# Editing a minibinder against Clostridium single-stranded DNA-binding protein

Our target is single-stranded DNA-binding protein from Clostridium.

Target sequence: MNKVNLIGRVTKNIELSTYGEEGKYAKFFIAINEYNKNKKEKLTDFIQIVAWGNNAVFLSKYVNKGDLIGIEGKLKTKTYNRDGMKKYSTEIHINHCDLIKKVEKKIG

Starting binder: GAQMVIDELERADEAFERRYLRDPTRAVVESMKADMDRLSNEFYREARKVPKAEAEEYKDEFHDVMGLVIDYVREREAEVTAAEAAAN

Every structure and outcome here is computed rather than measured.

## Step 1

We begin with p.Asp37Asn in the binder's second helix, where aspartate hydrogen-bonds to the backbone of target Gly20. Predicted binding is flat against the parent, our best design so far. Asparagine makes the same bond, which suggests the charge is dispensable in this setting. We keep the parent.

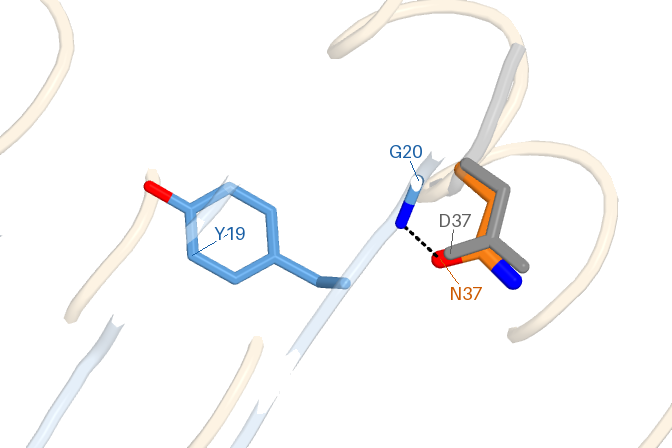
Here is p.Asp37Asn, old side chain gray and new orange, with target Tyr19 and Gly20 in blue. Throughout, dashed lines are the polar contacts of just the one model drawn; the description keeps to bonds found in a majority of the models.

## Step 2

Next come p.Tyr44Arg and p.His63Arg. The tyrosine hydrogen-bonds to target Tyr19 and leans on Glu22; the histidine, in helix three, rests against target Trp52. The outcome is a large predicted loss of binding. The variant cannot be placed reliably, so its contacts are unknown. Perhaps flexible, charged arginines replace ring packing poorly, though either edit could be responsible.

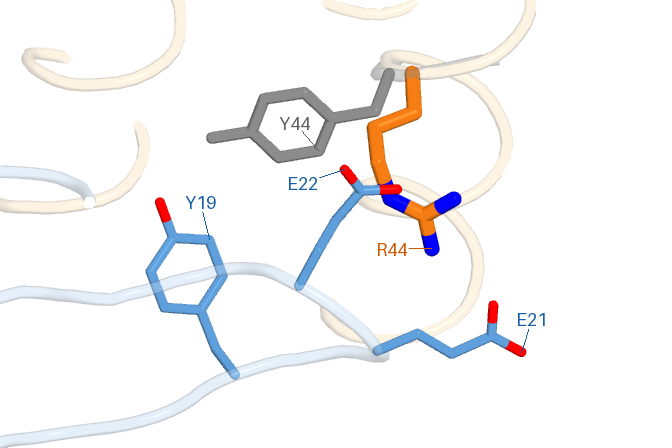
We see p.Tyr44Arg laid onto the parent's pose, beside target Tyr19, Glu21 and Glu22.

## Step 3

Binder Met36 grazes target Tyr19, while binder Ile70 sits against the target's aromatic Tyr19, Tyr25 and Trp52. If we introduce p.Met36Tyr and p.Ile70Thr, we see steady predicted binding. The new tyrosine lies against Tyr19; threonine hydrogen-bonds to Tyr19 but gives up Trp52. Gains and losses may cancel.

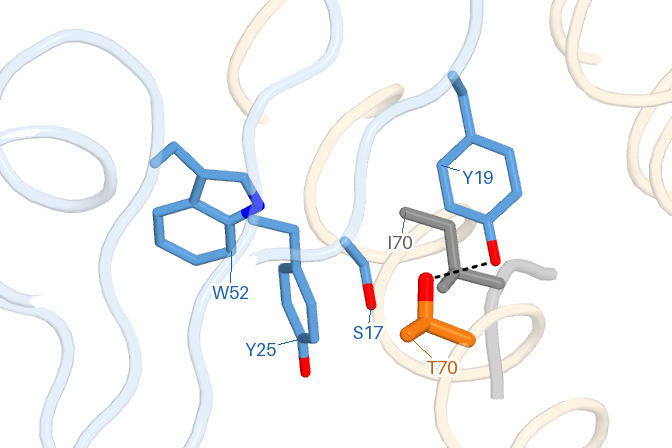
This is p.Ile70Thr among target Ser17, Tyr19, Tyr25 and Trp52.

## Step 4

Now p.Ile70Val alone, facing those same three rings: modelled binding is level with the parent. Valine, one carbon shorter, keeps both target tyrosines and loses Trp52, so reaching that tryptophan from here seems optional.

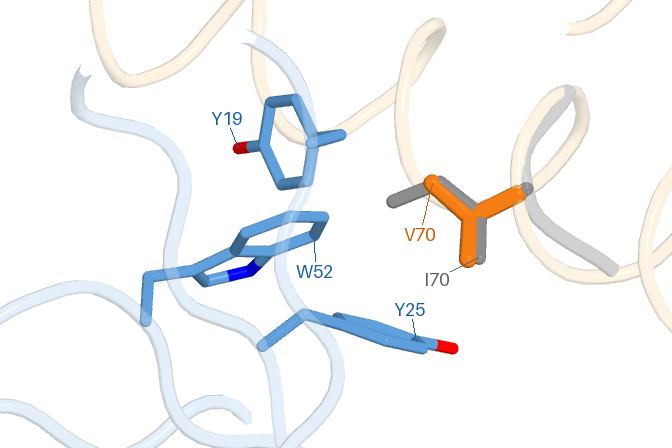
Target Tyr19, Tyr25 and Trp52 appear with p.Ile70Val.

## Step 5

We pair p.Phe62Trp, at a position that brushes target Tyr19, with p.Ile70Phe on the aromatic patch. The outcome is no real change in predicted binding. Tryptophan still only brushes Tyr19, while the new phenylalanine settles against target Ser17 and Tyr25. Elsewhere, binder Asp13 gains a salt bridge to target Arg82, possibly offsetting lost packing.

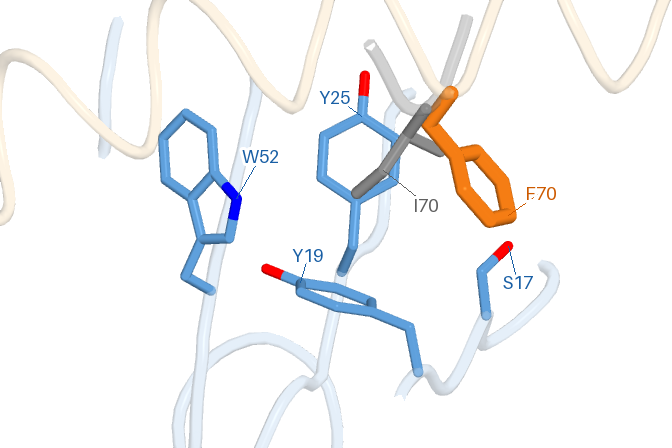
Here is p.Ile70Phe with target Ser17, Tyr19, Tyr25 and Trp52.

## Step 6

Binder Asn41 lies against a target loop at Gly20 and Glu21, hydrogen-bonding to the latter's backbone. If we introduce p.Asn41Leu, we see looser predicted binding. Leucine hardly reaches Glu21, and its side chain cannot hydrogen-bond. This exposed backbone probably prefers a polar partner.

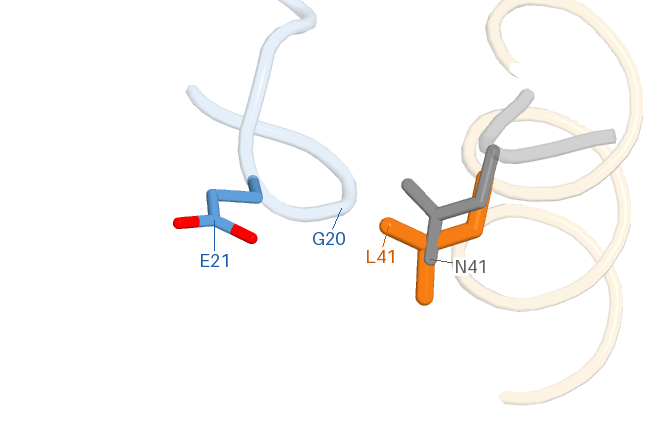
We see p.Asn41Leu beside target Gly20 and Glu21.

## Step 7

Now p.Thr81Glu, at a third-helix position with no lasting target contact: predicted binding is up against the parent. Glutamate has no lasting contact either. Binder Arg76 no longer sits near target Arg82, so reduced repulsion might help, but direct contacts don't explain the gain. We carry this edit forward.

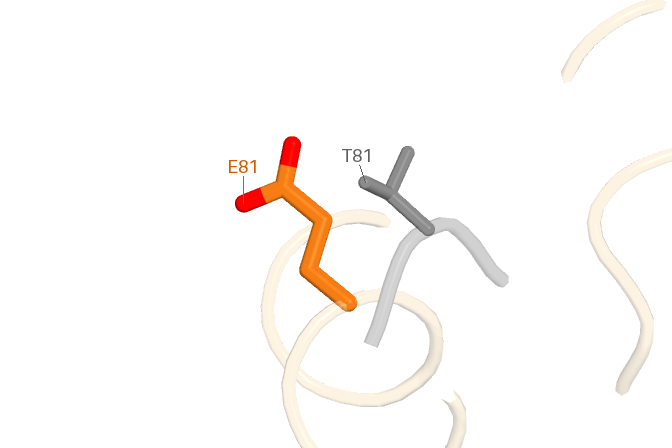
This is p.Thr81Glu, with no target residue close enough to draw.

## Step 8

Take p.Asp37Trp with p.Asp64Glu. Binder Asp37 holds the backbone of target Gly20, and binder Asp64 bridges to target Lys76 and Lys78. The outcome is a large loss of computed binding. Tryptophan touches target Tyr19 and Gly20 without the hydrogen bond, and glutamate keeps only the Lys76 bridge. Longer side chains may disrupt closely spaced polar contacts, though we cannot separate the edits.

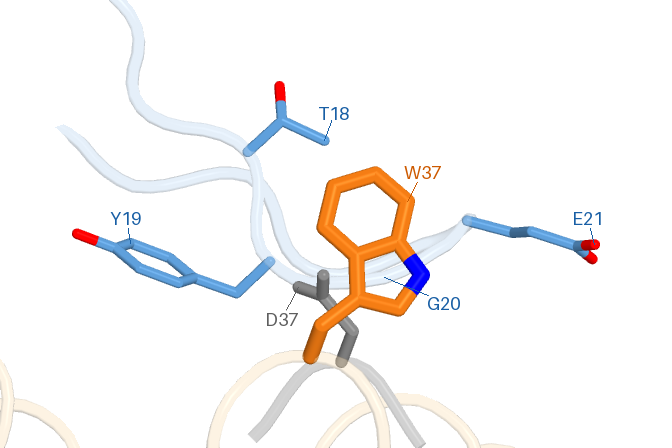
Target Thr18, Tyr19, Gly20 and Glu21 appear with p.Asp37Trp.

## Step 9

Binder Val69 just skims target Arg82. If we introduce p.Val69Ile, predicted binding holds steady. Isoleucine skims it too, so the extra carbon apparently finds little to do. The parent stays.

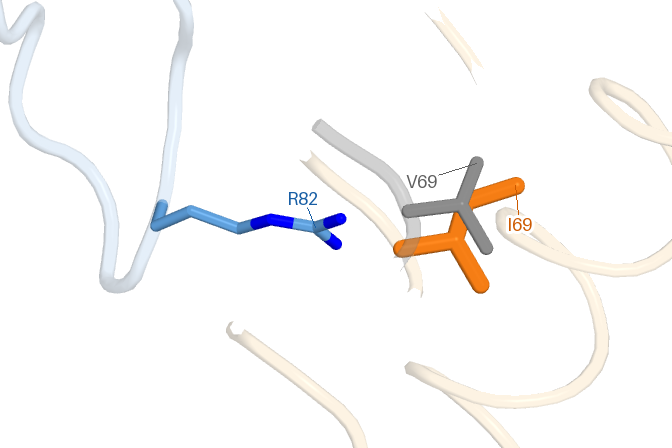
Here is p.Val69Ile near target Arg82.

## Step 10

Binder Asp13 and Arg48 form salt bridges with target Arg82 and Glu22, respectively. With p.Asp13Gly and p.Arg48Lys on the binder, predicted binding is up against the parent. Lysine keeps the Glu22 bridge. Glycine makes no lasting contact, but binder Glu75 now pairs with Arg82. That exchange may help, though neither edit is tested alone. We carry both forward.

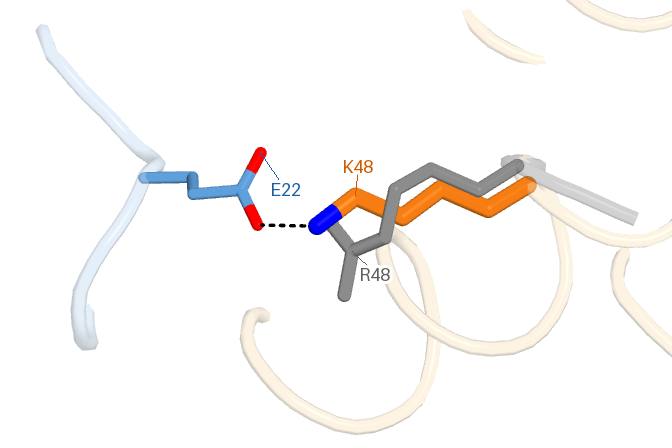
We see p.Arg48Lys beside target Glu22.

## Step 11

We return to target Tyr19, Tyr25 and Trp52 with p.Ile70Leu. The outcome is a large predicted loss of binding. Leucine still touches all three rings, so its own contacts don't explain this. Nearby, binder Met36 loses its packing against Tyr19, and binder Ser40 its bond to that residue's backbone. Moving the side chain's branch may shift how the helices sit.

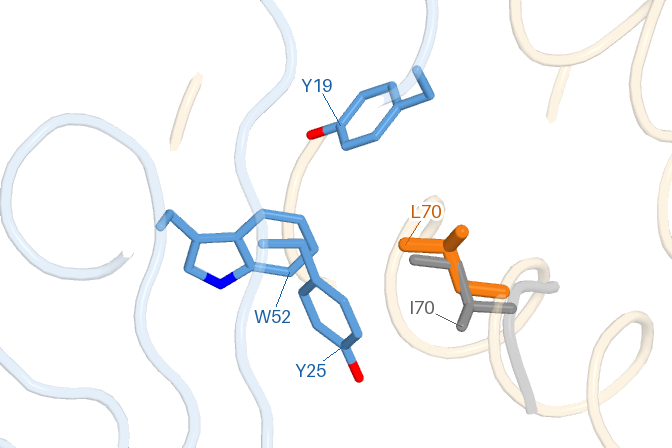
This is p.Ile70Leu among target Tyr19, Tyr25 and Trp52.

## Step 12

Binder Glu17 has no regular target partner, while binder Arg74 hydrogen-bonds to target Ser17. If we introduce p.Glu17Pro and p.Arg74Lys, we see much looser predicted binding. Lysine keeps the bond, and proline stays off the interface. Lacking a backbone amide hydrogen, proline could disturb the first helix, but the lysine may also contribute.

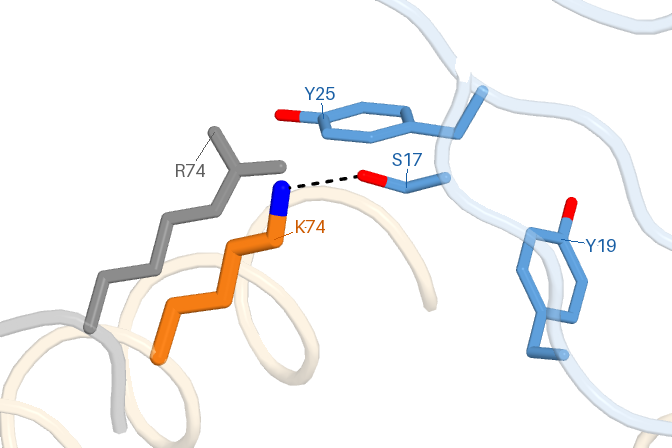
Target Ser17, Tyr19 and Tyr25 appear with p.Arg74Lys.

## Step 13

Now p.Asp37Asn again, opposite target Gly20: predicted binding is down against the current parent. Asparagine keeps the backbone bond and even adds contact with target Tyr19, so the contacts offer no explanation. The edit is neutral in step 1, which suggests its effect depends on the surrounding sequence.

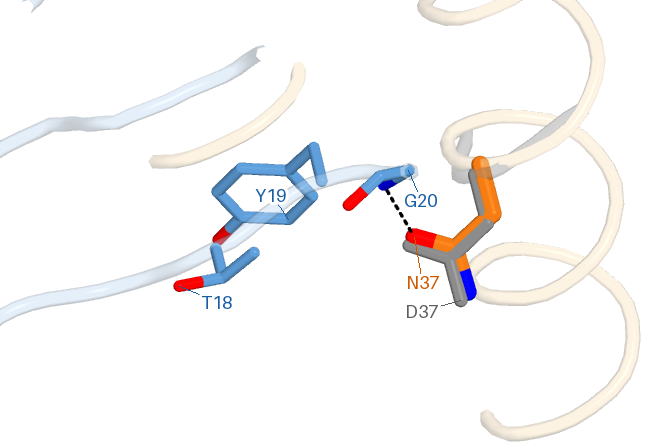
Here is p.Asp37Asn with target Thr18, Tyr19 and Gly20.

## Step 14

Consider p.His63Thr with p.Leu68Met. The histidine rests on target Trp52, the leucine on target Lys78 and Tyr80. The outcome is a large loss of modelled binding. Threonine still meets Trp52, but methionine misses Tyr80, and binder Asp60 loses its bridge to target Lys76. Either edit might spoil the fit against these target rings.

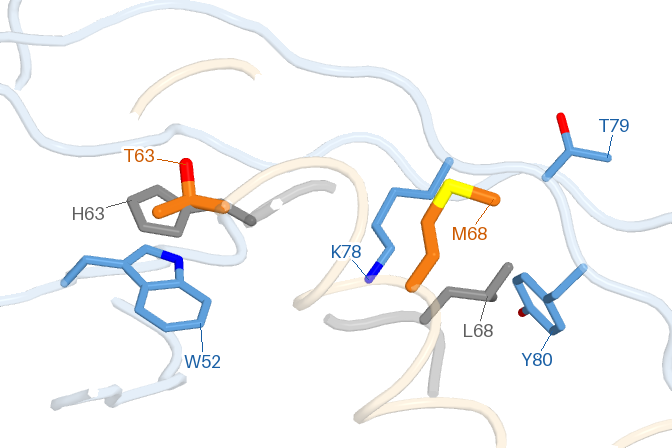
We see p.Leu68Met and p.His63Thr with target Trp52, Lys78, Thr79 and Tyr80.

## Step 15

If we introduce p.Arg74Lys alone, changing the partner of target Ser17, we see looser predicted binding. The hydrogen bond survives, though binder Asp64 loses packing against target Lys76. Arginine's reach and broad tip may suit this site better. The drop is smaller than in step 12, hinting that proline adds a cost there.

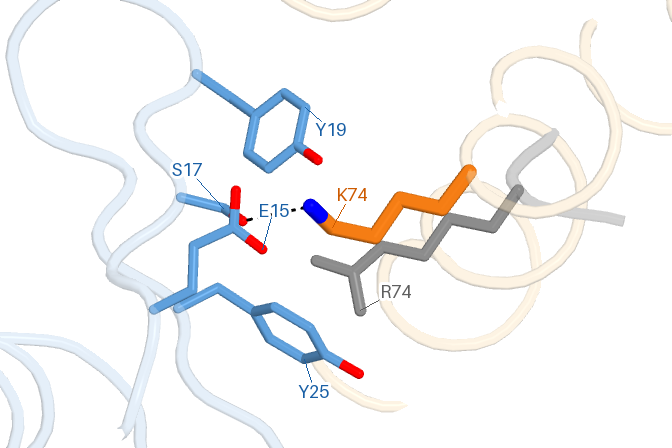
This is p.Arg74Lys near target Glu15, Ser17, Tyr19 and Tyr25.

## Step 16

Binder Ile70 covers the three target rings, while binder Arg76 has no lasting partner. With p.Ile70Ser and p.Arg76Ser, predicted binding is far down against the parent. Binder Ser70 hydrogen-bonds to target Tyr19 and loses Trp52; binder Ser76 bonds to target Arg82. Threonine makes the same trade in step 3 without a net loss, so serine may be too small, or the accompanying edits and different parent may matter.

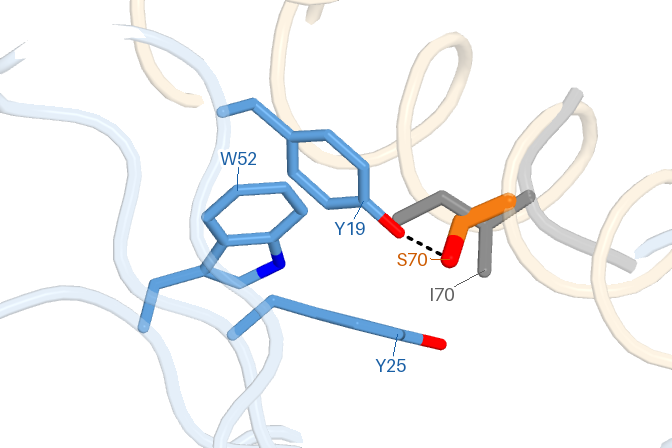
Target Tyr19, Tyr25 and Trp52 are drawn with p.Ile70Ser.

## Step 17

Take p.Glu17Leu, off the interface, with p.Tyr72Glu, whose original ring lies against target Tyr80. The outcome is a loss of predicted binding. Neither new residue holds a target contact. The missing ring packing is a plausible cause, though leucine's effect is not isolated.

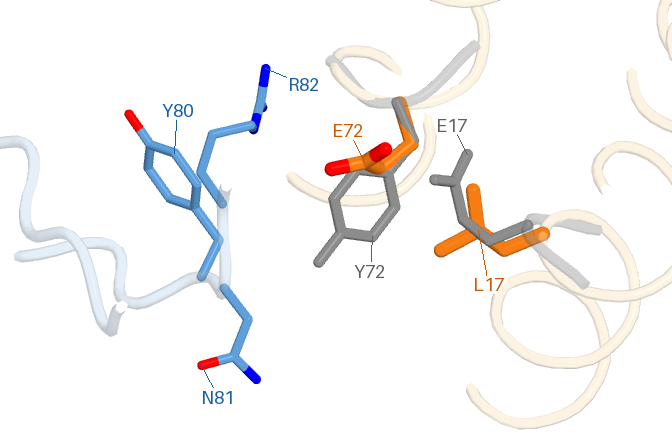
Here are p.Tyr72Glu and p.Glu17Leu with target Tyr80, Asn81 and Arg82.

## Step 18

Binder Met36 nestles against target Tyr19. If we introduce p.Met36Leu, we see looser computed binding. Leucine still touches Tyr19, so the contacts leave this unexplained; its shorter, branched shape may fit the ring less well.

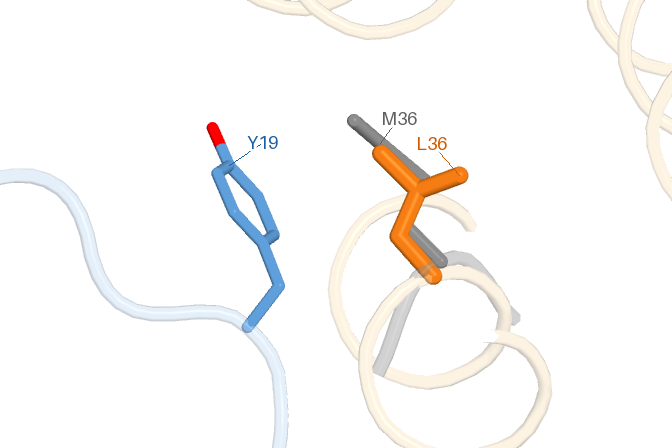
We see p.Met36Leu beside target Tyr19.

## What this target wants

The best design comes from step 10 and carries p.Asp13Gly, p.Arg48Lys and p.Thr81Glu. It is predicted to bind far better than the start, with a confidently modelled interface.

Final binder: GAQMVIDELERAGEAFERRYLRDPTRAVVESMKADMDRLSNEFYREAKKVPKAEAEEYKDEFHDVMGLVIDYVREREAEVEAAEAAAN

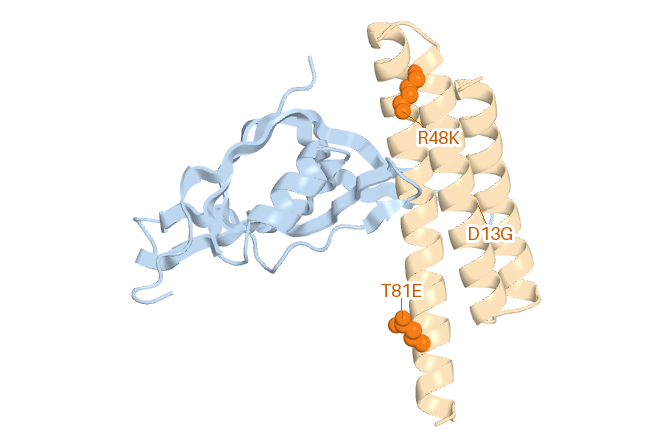
The final complex has the target in pale blue, the binder in pale orange and the changed side chains as orange spheres.

The predictions favor closely fitted packing on the target's aromatic residues. Binder Ile70 spans target Tyr19, Tyr25 and Trp52, supported by binder Met36 on the first ring and binder His63 and Met66 on the last. Binder Leu68 and Tyr72 cover target Tyr80.

Around that, they favor short polar side chains, binder Asp37, Ser40 and Asn41, along the target backbone from Tyr19 to Glu21, and binder Arg74 at target Ser17. Charges are complementary: binder Asp60, Asp64, Asp71 and Glu75 face the target's lysines and Arg82, while binder Lys48 meets target Glu22. Glutamate is also favored at binder position 81, outside the interface.

They disfavor leucine at binder positions 36, 41 and 70, and lysine at 74. Less certainly, because these edits come in pairs, they warn against arginine at 44 and 63, bulk at 37, serine at 70 and proline in the first helix. Even a conservative edit that keeps its contacts can lower predicted binding.